# Side-chain changes in a nanobody directed at a Flavobacterium DUF306 protein

A phenylalanine on a β-strand, flanked by charged side chains, marks the site studied here on a DUF306 domain-containing protein from Flavobacterium. The binder is a nanobody (VHH). All structures and binding outcomes are predicted by computation, and none is measured.

Target sequence: MTETPTQNINRVWMLVEFKDYKKEFFVEKKAFLDMTNSERASSKMGCNNLSFSYSINDSKSIQFSQGIATRMYCDDAMKLENDFLNEIPSIKNYKVEGHFLTLTSSNGEKMVFVAQDWD

Starting binder sequence: QVQLQESGGGLVQPGGSLRLSCAASGFTLSDYGMYWVRQAPEKGLEWVSTILSIGDTTYYKDSVKGRFTVSRDNAKNTLYLQMNSLKPEDAAQYYCARISDYGDDIEYRGQGTQVTVSS

Co-folded model of the target and the binder:
């Protein structure tokens, strides 16, 4: 029980690094990934409400479902949302380092988040 | 046993530069995220910068961004903080710290090195 890595991950994660987007854009969109539920994640990248299931396979491995999204259209946020939705199913590894979460895809692409509740 | 030893502090004029070193023993530095933190008299511990284990990704407190650079040399098992354009408000005891994998922010830190900036 005391050795489960999933306890570190069950937080709300604010996106700070993904592809070539600037951090200011993530802040403007309040881009987040909510993993407070141990089996379901929710997200908003500035437009639709996104929903995923996920599972932790061991101390390093994670799998997400394809996302389910609401059906709004947003000119300014659709590229980020689509990039995120396209990347999430290919995530295979996670690492929590204090208040930072790194998700890594099978092709080596990374997403980095910071915990919303970090003082 | 895990040990961290900071060095390279000293007295510098405003606008000057210092390079802090953090020698790690008892663990492989590249396997862990690391922080630089600092503490000024009568103040709490203040986060300065992060370097993550994955991709050597770096983050900085806004007030030092553009002036400070964190890096590491894995062959020497040593973390560095290059501090340029130093200001009086940067004066503090500086510590390197290993980031916890299990919920606590900092697992280990060294004894620190003093940086003094005098006009």
């Amino acid at each position: 029980m005391t050795e489960t890595p999933t306890q570190n991950i069950n937080r709300v994660w604010m996106l700070v690094e993904f592809k070539d987007y600037k951090k200011e854009f993530f802040v403007e969109k309040k881009a987040f990934l909510d993993m407070t539920n141990s089996e379901r994640a929710s997200s908003k990248m500035g437009c639709n409400n996104l929903s995923f299931s996920y599972s932790i396979n061991d101390s390093k491995s994670i799998q997400f479902s394809q996302g389910i999204a609401t059906r709004m259209y947003c000119d300014d946020a659709m590229k980020l949302e689509n990039d995120f939705l396209n990347e999430i199913p290919s995530i295979k590894n996670y690492k929590v380092e204090g208040h930072f979460l790194t998700l890594t895809s099978s092709n080596g692409e990374k997403m980095v988040f910071v915990a919303q509740d970090w003082d | 046993q895990v040990q961290l030893q900071e060095s390279g502090g000293g007295l510098v004029q405003p606008g000057g530069s210092l390079r802090l070193s953090c020698a790690a023993s008892g663990f492989t530095l590249s396997d862990y995220g690391m922080y630089w933190v600092r503490q000024a008299p009568e103040k709490g511990l203040e986060w300065v910068s992060t370097i993550l284990s994955i991709g050597d990704t770096t983050y900085y407190k806004d007030s030092v961004k553009g002036r400070f650079t964190v890096s590491r040399d894995n062959a020497k098992n040593t973390l560095y903080l290059q501090m340029n354009s130093l200001k009086p408000e940067d004066a503090a005891q500086y510590y390197c710290a290993r980031i916890s994998d299990y919920g606590d922010d900092i697992e280990y830190r060294g004894q620190g090195t003093q940086v003094t900036v005098s006009s």

Numbering runs sequentially along each chain, without an antibody scheme. In the starting model, binder T50, L52 and Y59 rest against target F100, while binder G33 and S53 hydrogen-bond to target E97. Each trial alters the parent sequence, meaning the best design up to that point.

## Trial 1: D31W, L52K and I99Y

Carrying D31W, L52K and I99Y, the binder is predicted to bind far worse than the parent sequence. Beforehand, the backbone of binder D31 hydrogen-bonds to target K95, binder L52 lies against target E97 and F100, and binder I99 also meets E97. The variant has no reliable pose, and no single change can be blamed.

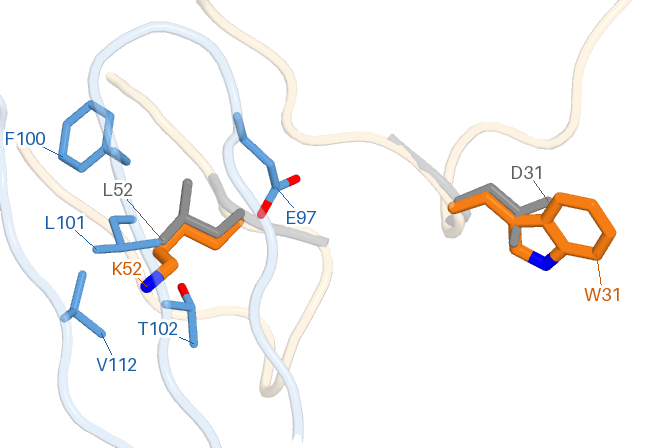
L52K and D31W overlaid on the parent pose near target E97 and F100, with old side chains gray, new ones orange and target residues blue. Dashes in these pictures mark polar contacts in a single prediction; some don't hold up in repeat predictions, and the text doesn't count them.

## Trial 2: L52V

Against the parent sequence, L52V likely loses on predicted binding, by a wide margin. The CDR2 leucine spans target E97 and F100, and with valine the binder cannot be placed confidently. Valine is still hydrophobic but shorter and β-branched, which suggests that reach and shape matter here.

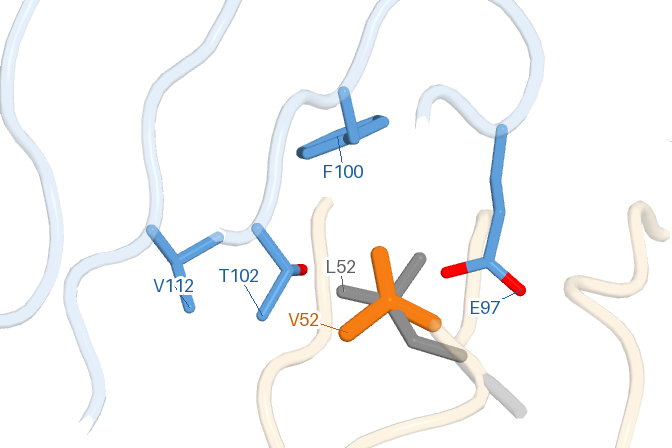
L52V beside target E97, F100, T102 and V112.

## Trial 3: Y32F, G33P and Y59L

Together, Y32F, G33P and Y59L push predicted binding sharply downward. In the parent, binder Y32 grazes target E97 and the G33 backbone hydrogen-bonds to it. Binder Y59 covers target V16, F100 and V112 and bonds to E17. Proline lacks a backbone NH and leucine a hydroxyl, so either could contribute, but the new pose is uncertain.

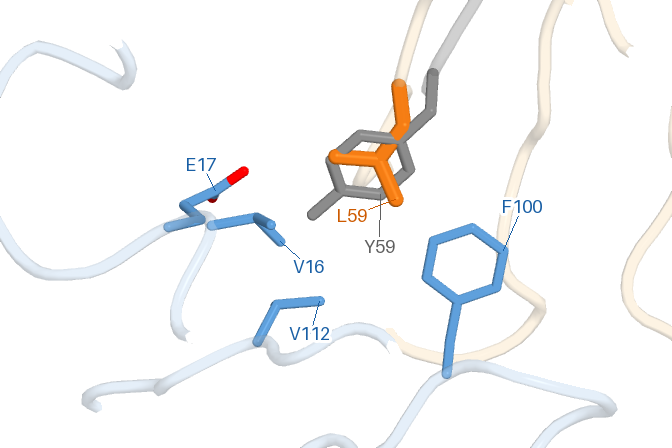
Y59L beside target V16, E17, F100 and V112.

## Trial 4: L52Y, T57K and I99R

Given L52Y, T57K and I99R, the model expects greatly diminished binding. Binder L52 and I99 originally lean on target E97, and binder T57 skims target E17 and K110. No dependable pose emerges. Crowding by tyrosine or repulsion between the lysines is plausible, though neither is isolated.

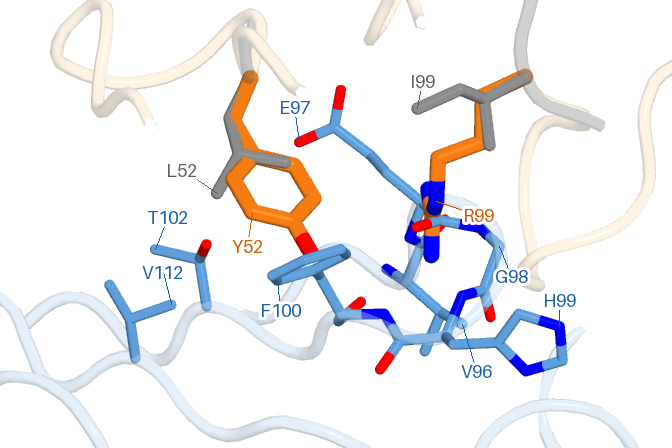
L52Y and I99R overlaid on the parent pose near target E97, H99 and F100.

## Trial 5: D31Y, L52D and Y102K

For the D31Y, L52D and Y102K variant, the prediction is much weaker binding. Binder D31 had a backbone bond to target K95, while binder Y102 had no stable contact. The variant's placement is unresolved, but L52D would put a carboxylate beside target E97 and F100, probably a poor match for both.

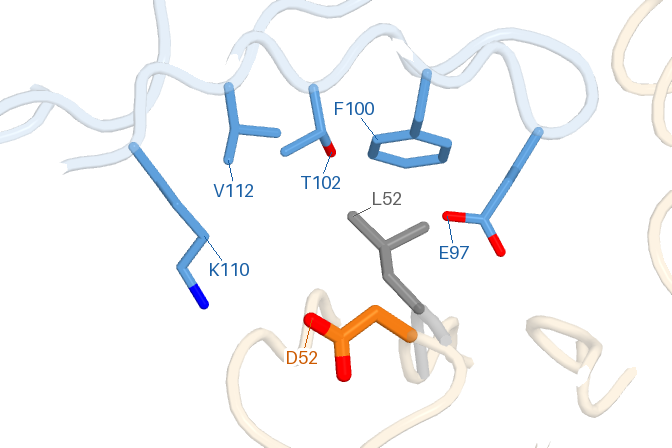
L52D overlaid on the parent pose near target E97, F100 and V112.

## Trial 6: D101N

Carrying D101N, the binder is predicted to bind better than the parent sequence, and the change is kept. The CDR3 aspartate only brushes target V96, whereas asparagine lightly touches target Q7, K95, V96 and E97. Such faint contacts explain little, although removing a negative charge near E97 without adding bulk may help.

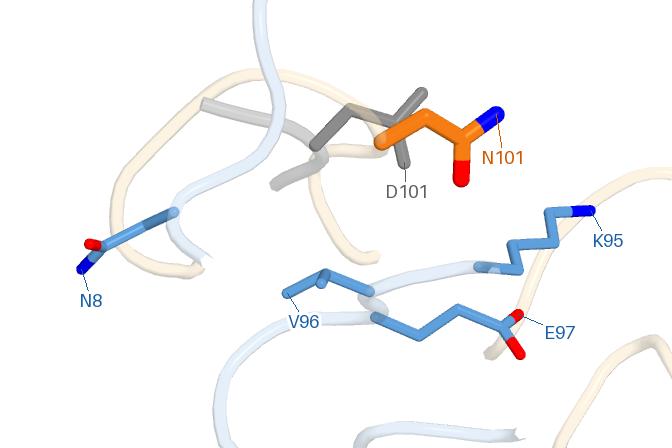
D101N beside target N8, K95, V96 and E97.

## Trial 7: N101Y

Against the new parent sequence, N101Y likely loses on modelled binding. The asparagine's light contacts with target Q7 and K95 through E97 give way to an uncertain pose. An aromatic ring may be too large for this position.

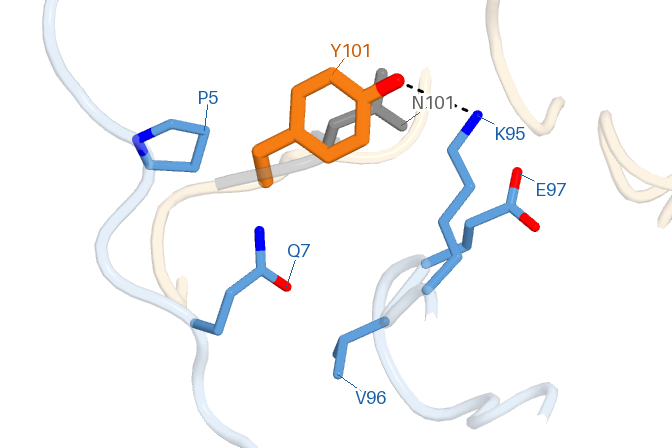
N101Y beside target P5, Q7, K95 and E97.

## Trial 8: D105Q

D105Q pushes predicted binding downward. Binder D105 hydrogen-bonds to target H99, whereas glutamine finds no lasting partner. The longer, neutral side chain apparently suits the histidine less well in this version of CDR3.

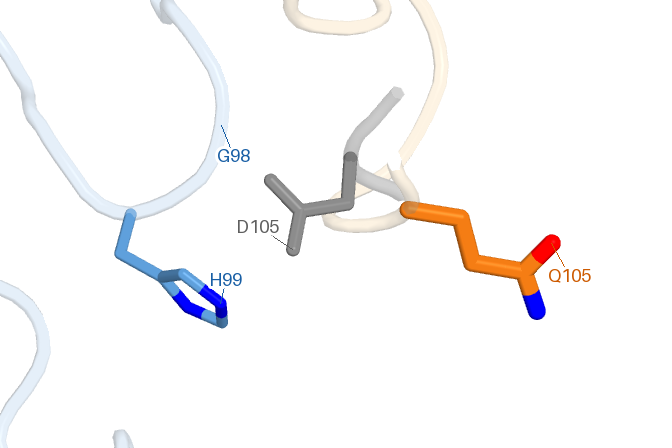
D105Q beside target G98 and H99.

## Trial 9: I54M

Given I54M, the model expects diminished binding. Binder I54 sits against target K95 and T102, while methionine makes only glancing contact with target K95, T104 and K110. The branched isoleucine probably fits this surface more snugly than a flexible chain does.

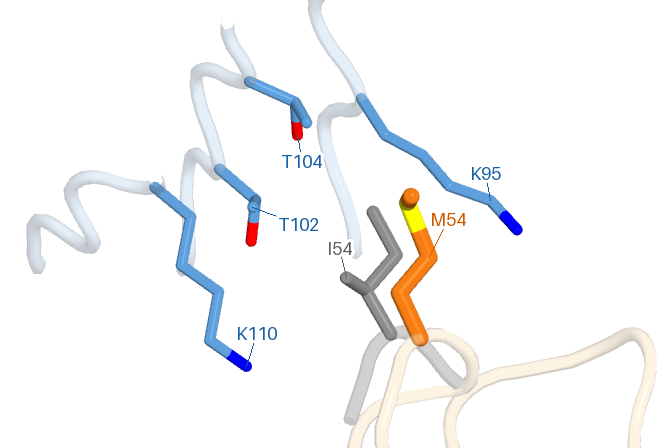
I54M beside target K95, T102, T104 and K110.

## Trial 10: N101F

The N101F variant is predicted to bind the target far worse. Asparagine lies loosely along target Q7, K95, V96 and E97, and phenylalanine leaves no trustworthy pose. With the tyrosine result, this suggests that the position tolerates large rings poorly, hydroxyl or not.

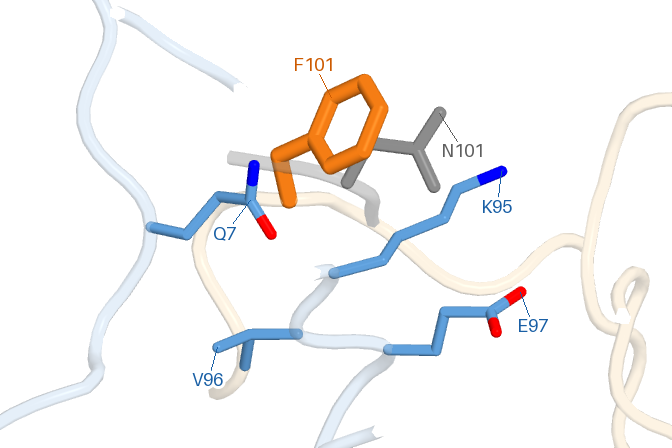
N101F overlaid on the parent pose near target Q7, K95, V96 and E97.

## Trial 11: S53R, G55A and D104N

Carrying S53R, G55A and D104N, the binder is expected to bind far worse than the parent sequence. Binder S53 had hydrogen-bonded to target K95 and E97, while binder G55 and D104 scarcely reached the target. The variant cannot be positioned reliably. Arginine may disrupt the serine's close bonds, but it is not tested alone.

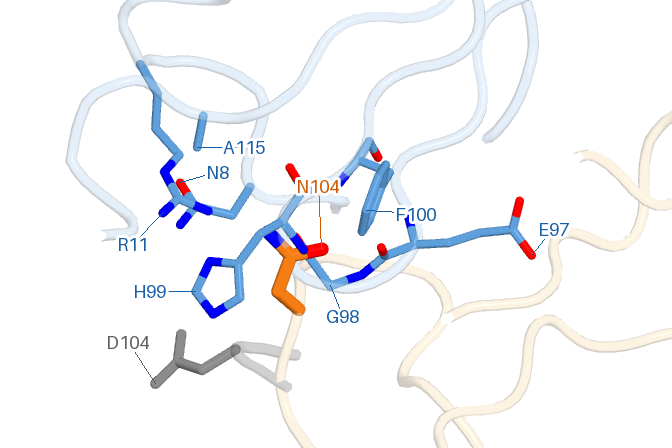
D104N overlaid on the parent pose near target N8, G98 and H99.

## Trial 12: T57S

Against the parent sequence, T57S likely wins on predicted binding and is carried forward. Binder T57 at this stage hydrogen-bonds to target K110, and serine bonds to both K110 and E17. Elsewhere, binder Y35 settles against target F100, and the binder I54 backbone gains a bond to K110. Dropping the methyl group may free the hydroxyl to bridge the oppositely charged residues.

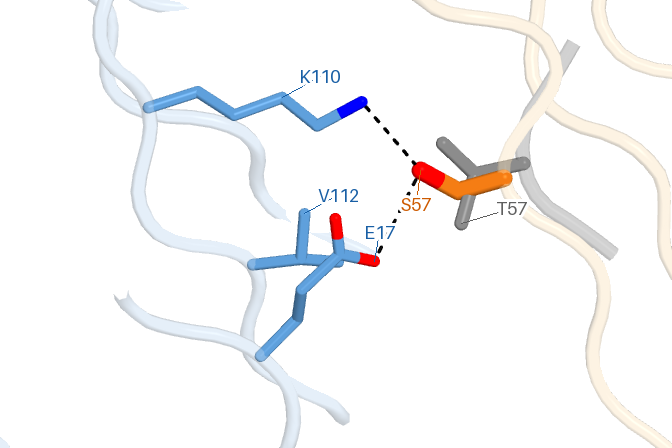
T57S beside target E17, K110 and V112.

## Trial 13: G55Q

G55Q moves predicted binding downward. Glycine hardly meets target K110, whereas glutamine lies along it and hydrogen-bonds to it, and binder G103 gains a backbone bond to target N8. However, binder I54 loses its backbone bond to K110, and binder S57 its bond to target E17. The new contacts seem worth less than those they displace.

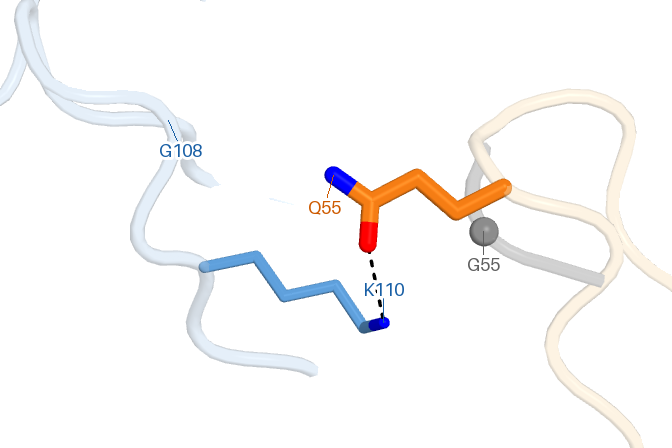
G55Q beside target G108 and K110.

## Trial 14: Y35R, L52I and S57E

Given Y35R, L52I and S57E, the model expects severely diminished binding. In the parent, binder Y35 and L52 both contact target F100, Y35 bonds to the target H99 backbone, and binder S57 bridges target E17 and K110. No credible pose remains. Poorer packing around F100 and an acid near E17 could each contribute.

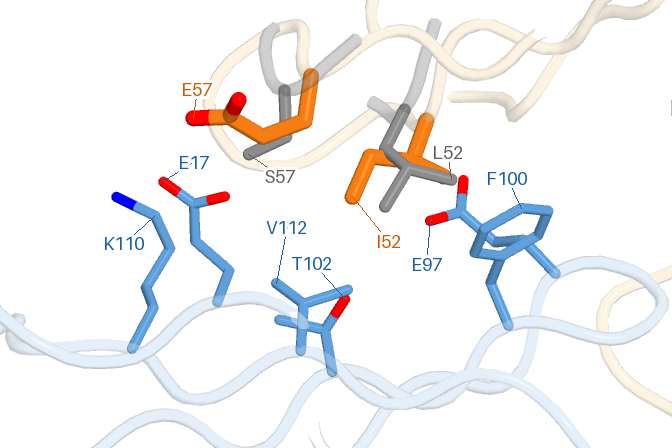
L52I and S57E beside target E17, E97, F100 and K110.

## Trial 15: S53R, S100K and Y102H

For the S53R, S100K and Y102H variant, computed binding is far weaker. The changes replace binder S53, which bonds to target K95 and E97, binder S100, which grazes target E97 and G98, and binder Y102, which now rests on target P5. The resulting pose is doubtful. S53R again accompanies a large loss, but again with other changes.

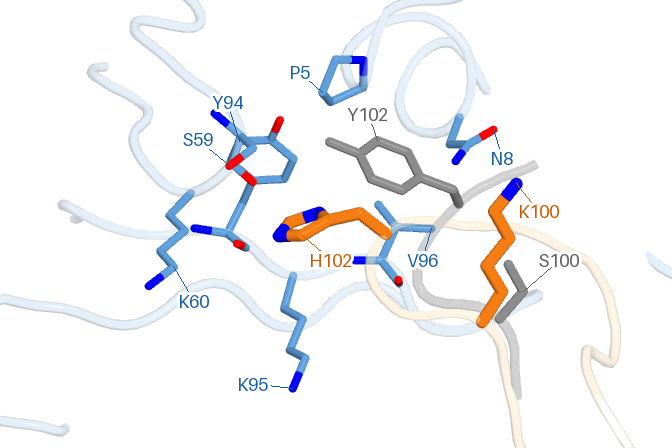
Y102H and S100K overlaid on the parent pose near target P5, N8, K95 and V96.

## Trial 16: S57W

Carrying S57W, the binder is predicted to bind far worse than the parent sequence. Tryptophan spreads over target E17, K110 and V112 but lacks the serine's hydrogen bonds. Binder I54 trades its backbone bond to K110 for packing, binder Y59 loses its bond to E17, and binder Y35 leaves target F100. Added surface appears not to repay the disrupted polar network.

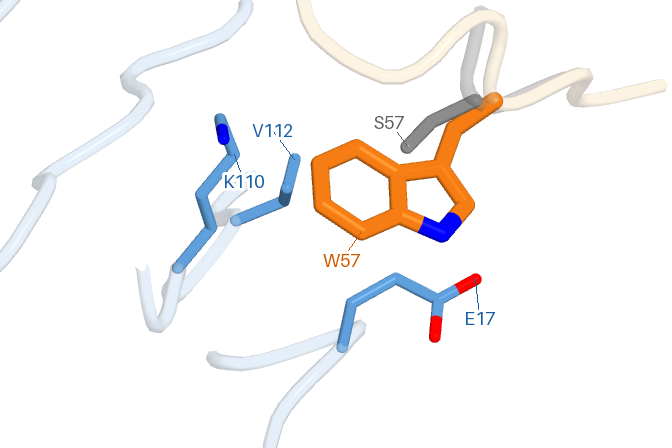
S57W beside target E17, K110 and V112.

## Trial 17: G103S, D104G and E107D

Against the parent sequence, the combination of G103S, D104G and E107D likely wins on modelled binding and is kept. Binder D104 had no stable contact, whereas G104 forms a backbone-to-backbone hydrogen bond with target G98. Binder S103 brushes target P5 through N8, where glycine brushed only N8, and binder position 107 still has no steady partner.

Elsewhere, binder Y35 gains a bond to the target E97 backbone, binder W47 reaches target F100, and binder N101 bonds to target K95, while binder D105 releases target H99. Glycine may let CDR3 settle differently, but the credit belongs to the set.

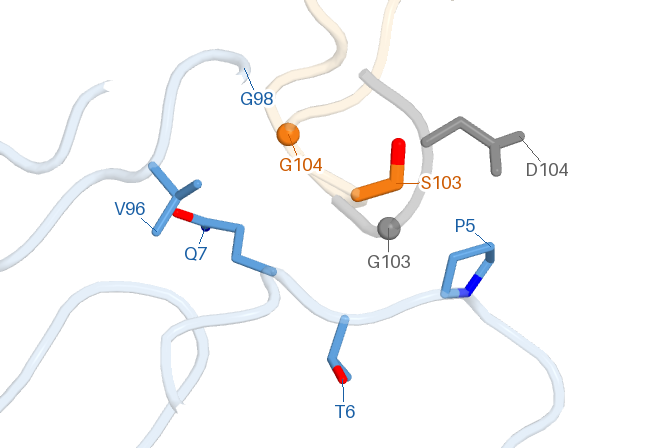
D104G and G103S near target P5, Q7 and G98, with the old binder overlaid on the new pose.

## Trial 18: Y35F, I54Y and S57D

Together, Y35F, I54Y and S57D push predicted binding steeply downward. Lacking a hydroxyl, binder F35 loses the bonds to the target E97 and H99 backbone and rests on G98 instead of F100. Binder Y54 leaves target K95 and T102 for T104, K110 and a bond to the G108 backbone. Binder D57 forms a salt bridge with K110 but lies near the like charge of target E17, which may offset that gain. The individual effects are not separated.

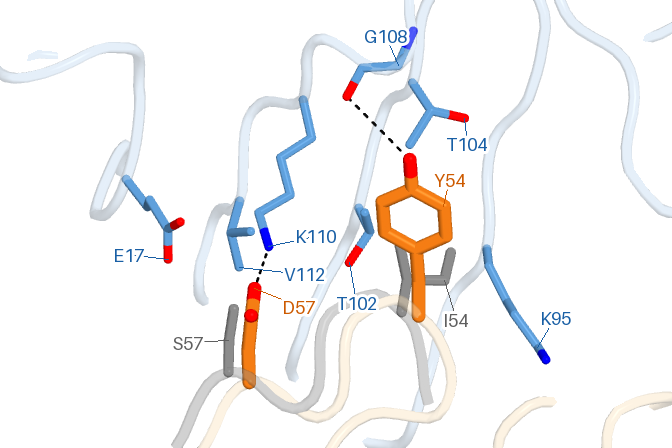
I54Y and S57D beside target E17, T104, G108 and K110.

## Trial 19: S53N, Y59L and N101Y

Given S53N, Y59L and N101Y, the model expects greatly reduced binding. In the parent, binder S53 bonds to target K95 and E97, binder Y59 covers target V16, F100 and V112, and binder N101 bonds to target Q7 and K95. The variant has no well-defined pose. N101Y was unfavorable alone in an earlier parent, but the share of each change here is unknown.

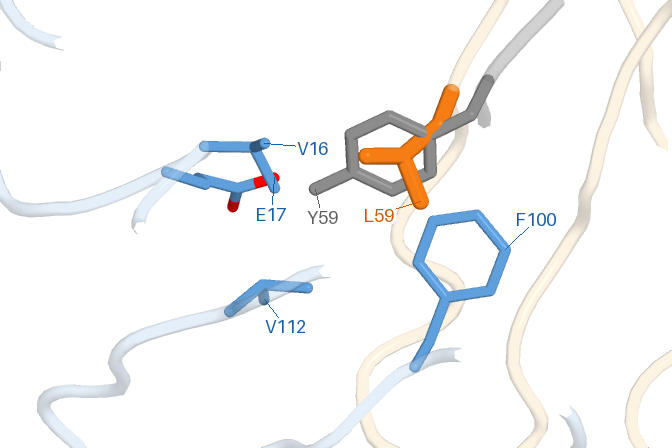
Y59L among target V16, E17, F100 and V112.

## The resulting design

The best design comes from trial 17 and carries T57S, D101N, G103S, D104G and E107D. Its predicted binding is far better than that of the starting design, and its interface is modelled with confidence, although binder K65 lies near the like charge of target K23.

Final binder sequence: QVQLQESGGGLVQPGGSLRLSCAASGFTLSDYGMYWVRQAPEKGLEWVSTILSIGDSTYYKDSVKGRFTVSRDNAKNTLYLQMNSLKPEDAAQYYCARISNYSGDIDYRGQGTQVTVSS

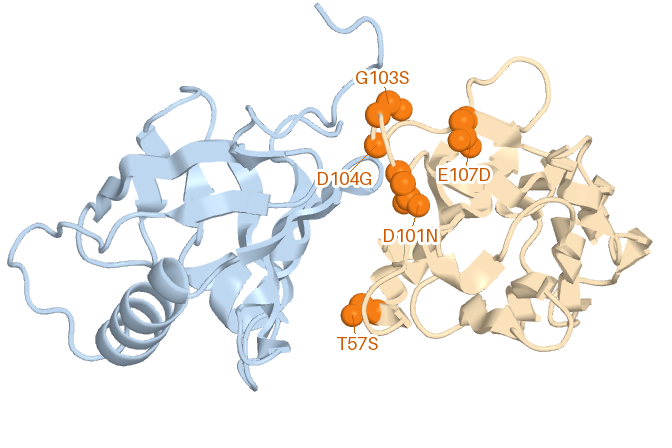
The final complex, with the target pale blue, the binder pale orange and side chains that differ from the start as orange spheres.

## What this target wants from a binder

The predictions favor a largely hydrophobic surround for target F100, supplied by binder Y35, W47, T50, L52 and Y59. Leucine is preferred at 52, where even valine brings a large predicted loss. The tyrosines add hydrogen bonds, Y35 to the target backbone and Y59 to target E17, although neither is changed alone. At binder position 54, isoleucine is favored over methionine against target K95 and T102.

Where the target pairs opposite charges, the predictions favor small, neutral, polar side chains: binder S53 at target K95 and E97, and binder S57 at target E17 and K110. In CDR3 they favor asparagine at 101, together with the S103, G104 and D107 set that bonds the loop backbone to target G98. Binder G33 adds a backbone bond to E97, and glycine is preferred to glutamine at binder position 55.

The predictions disfavor aromatic rings at binder positions 57 and 101 and, on the weaker evidence of combined changes, charges at 52, 53 and 57. They also argue against adding contacts at the expense of the hydrogen bonds around target E17 and K110.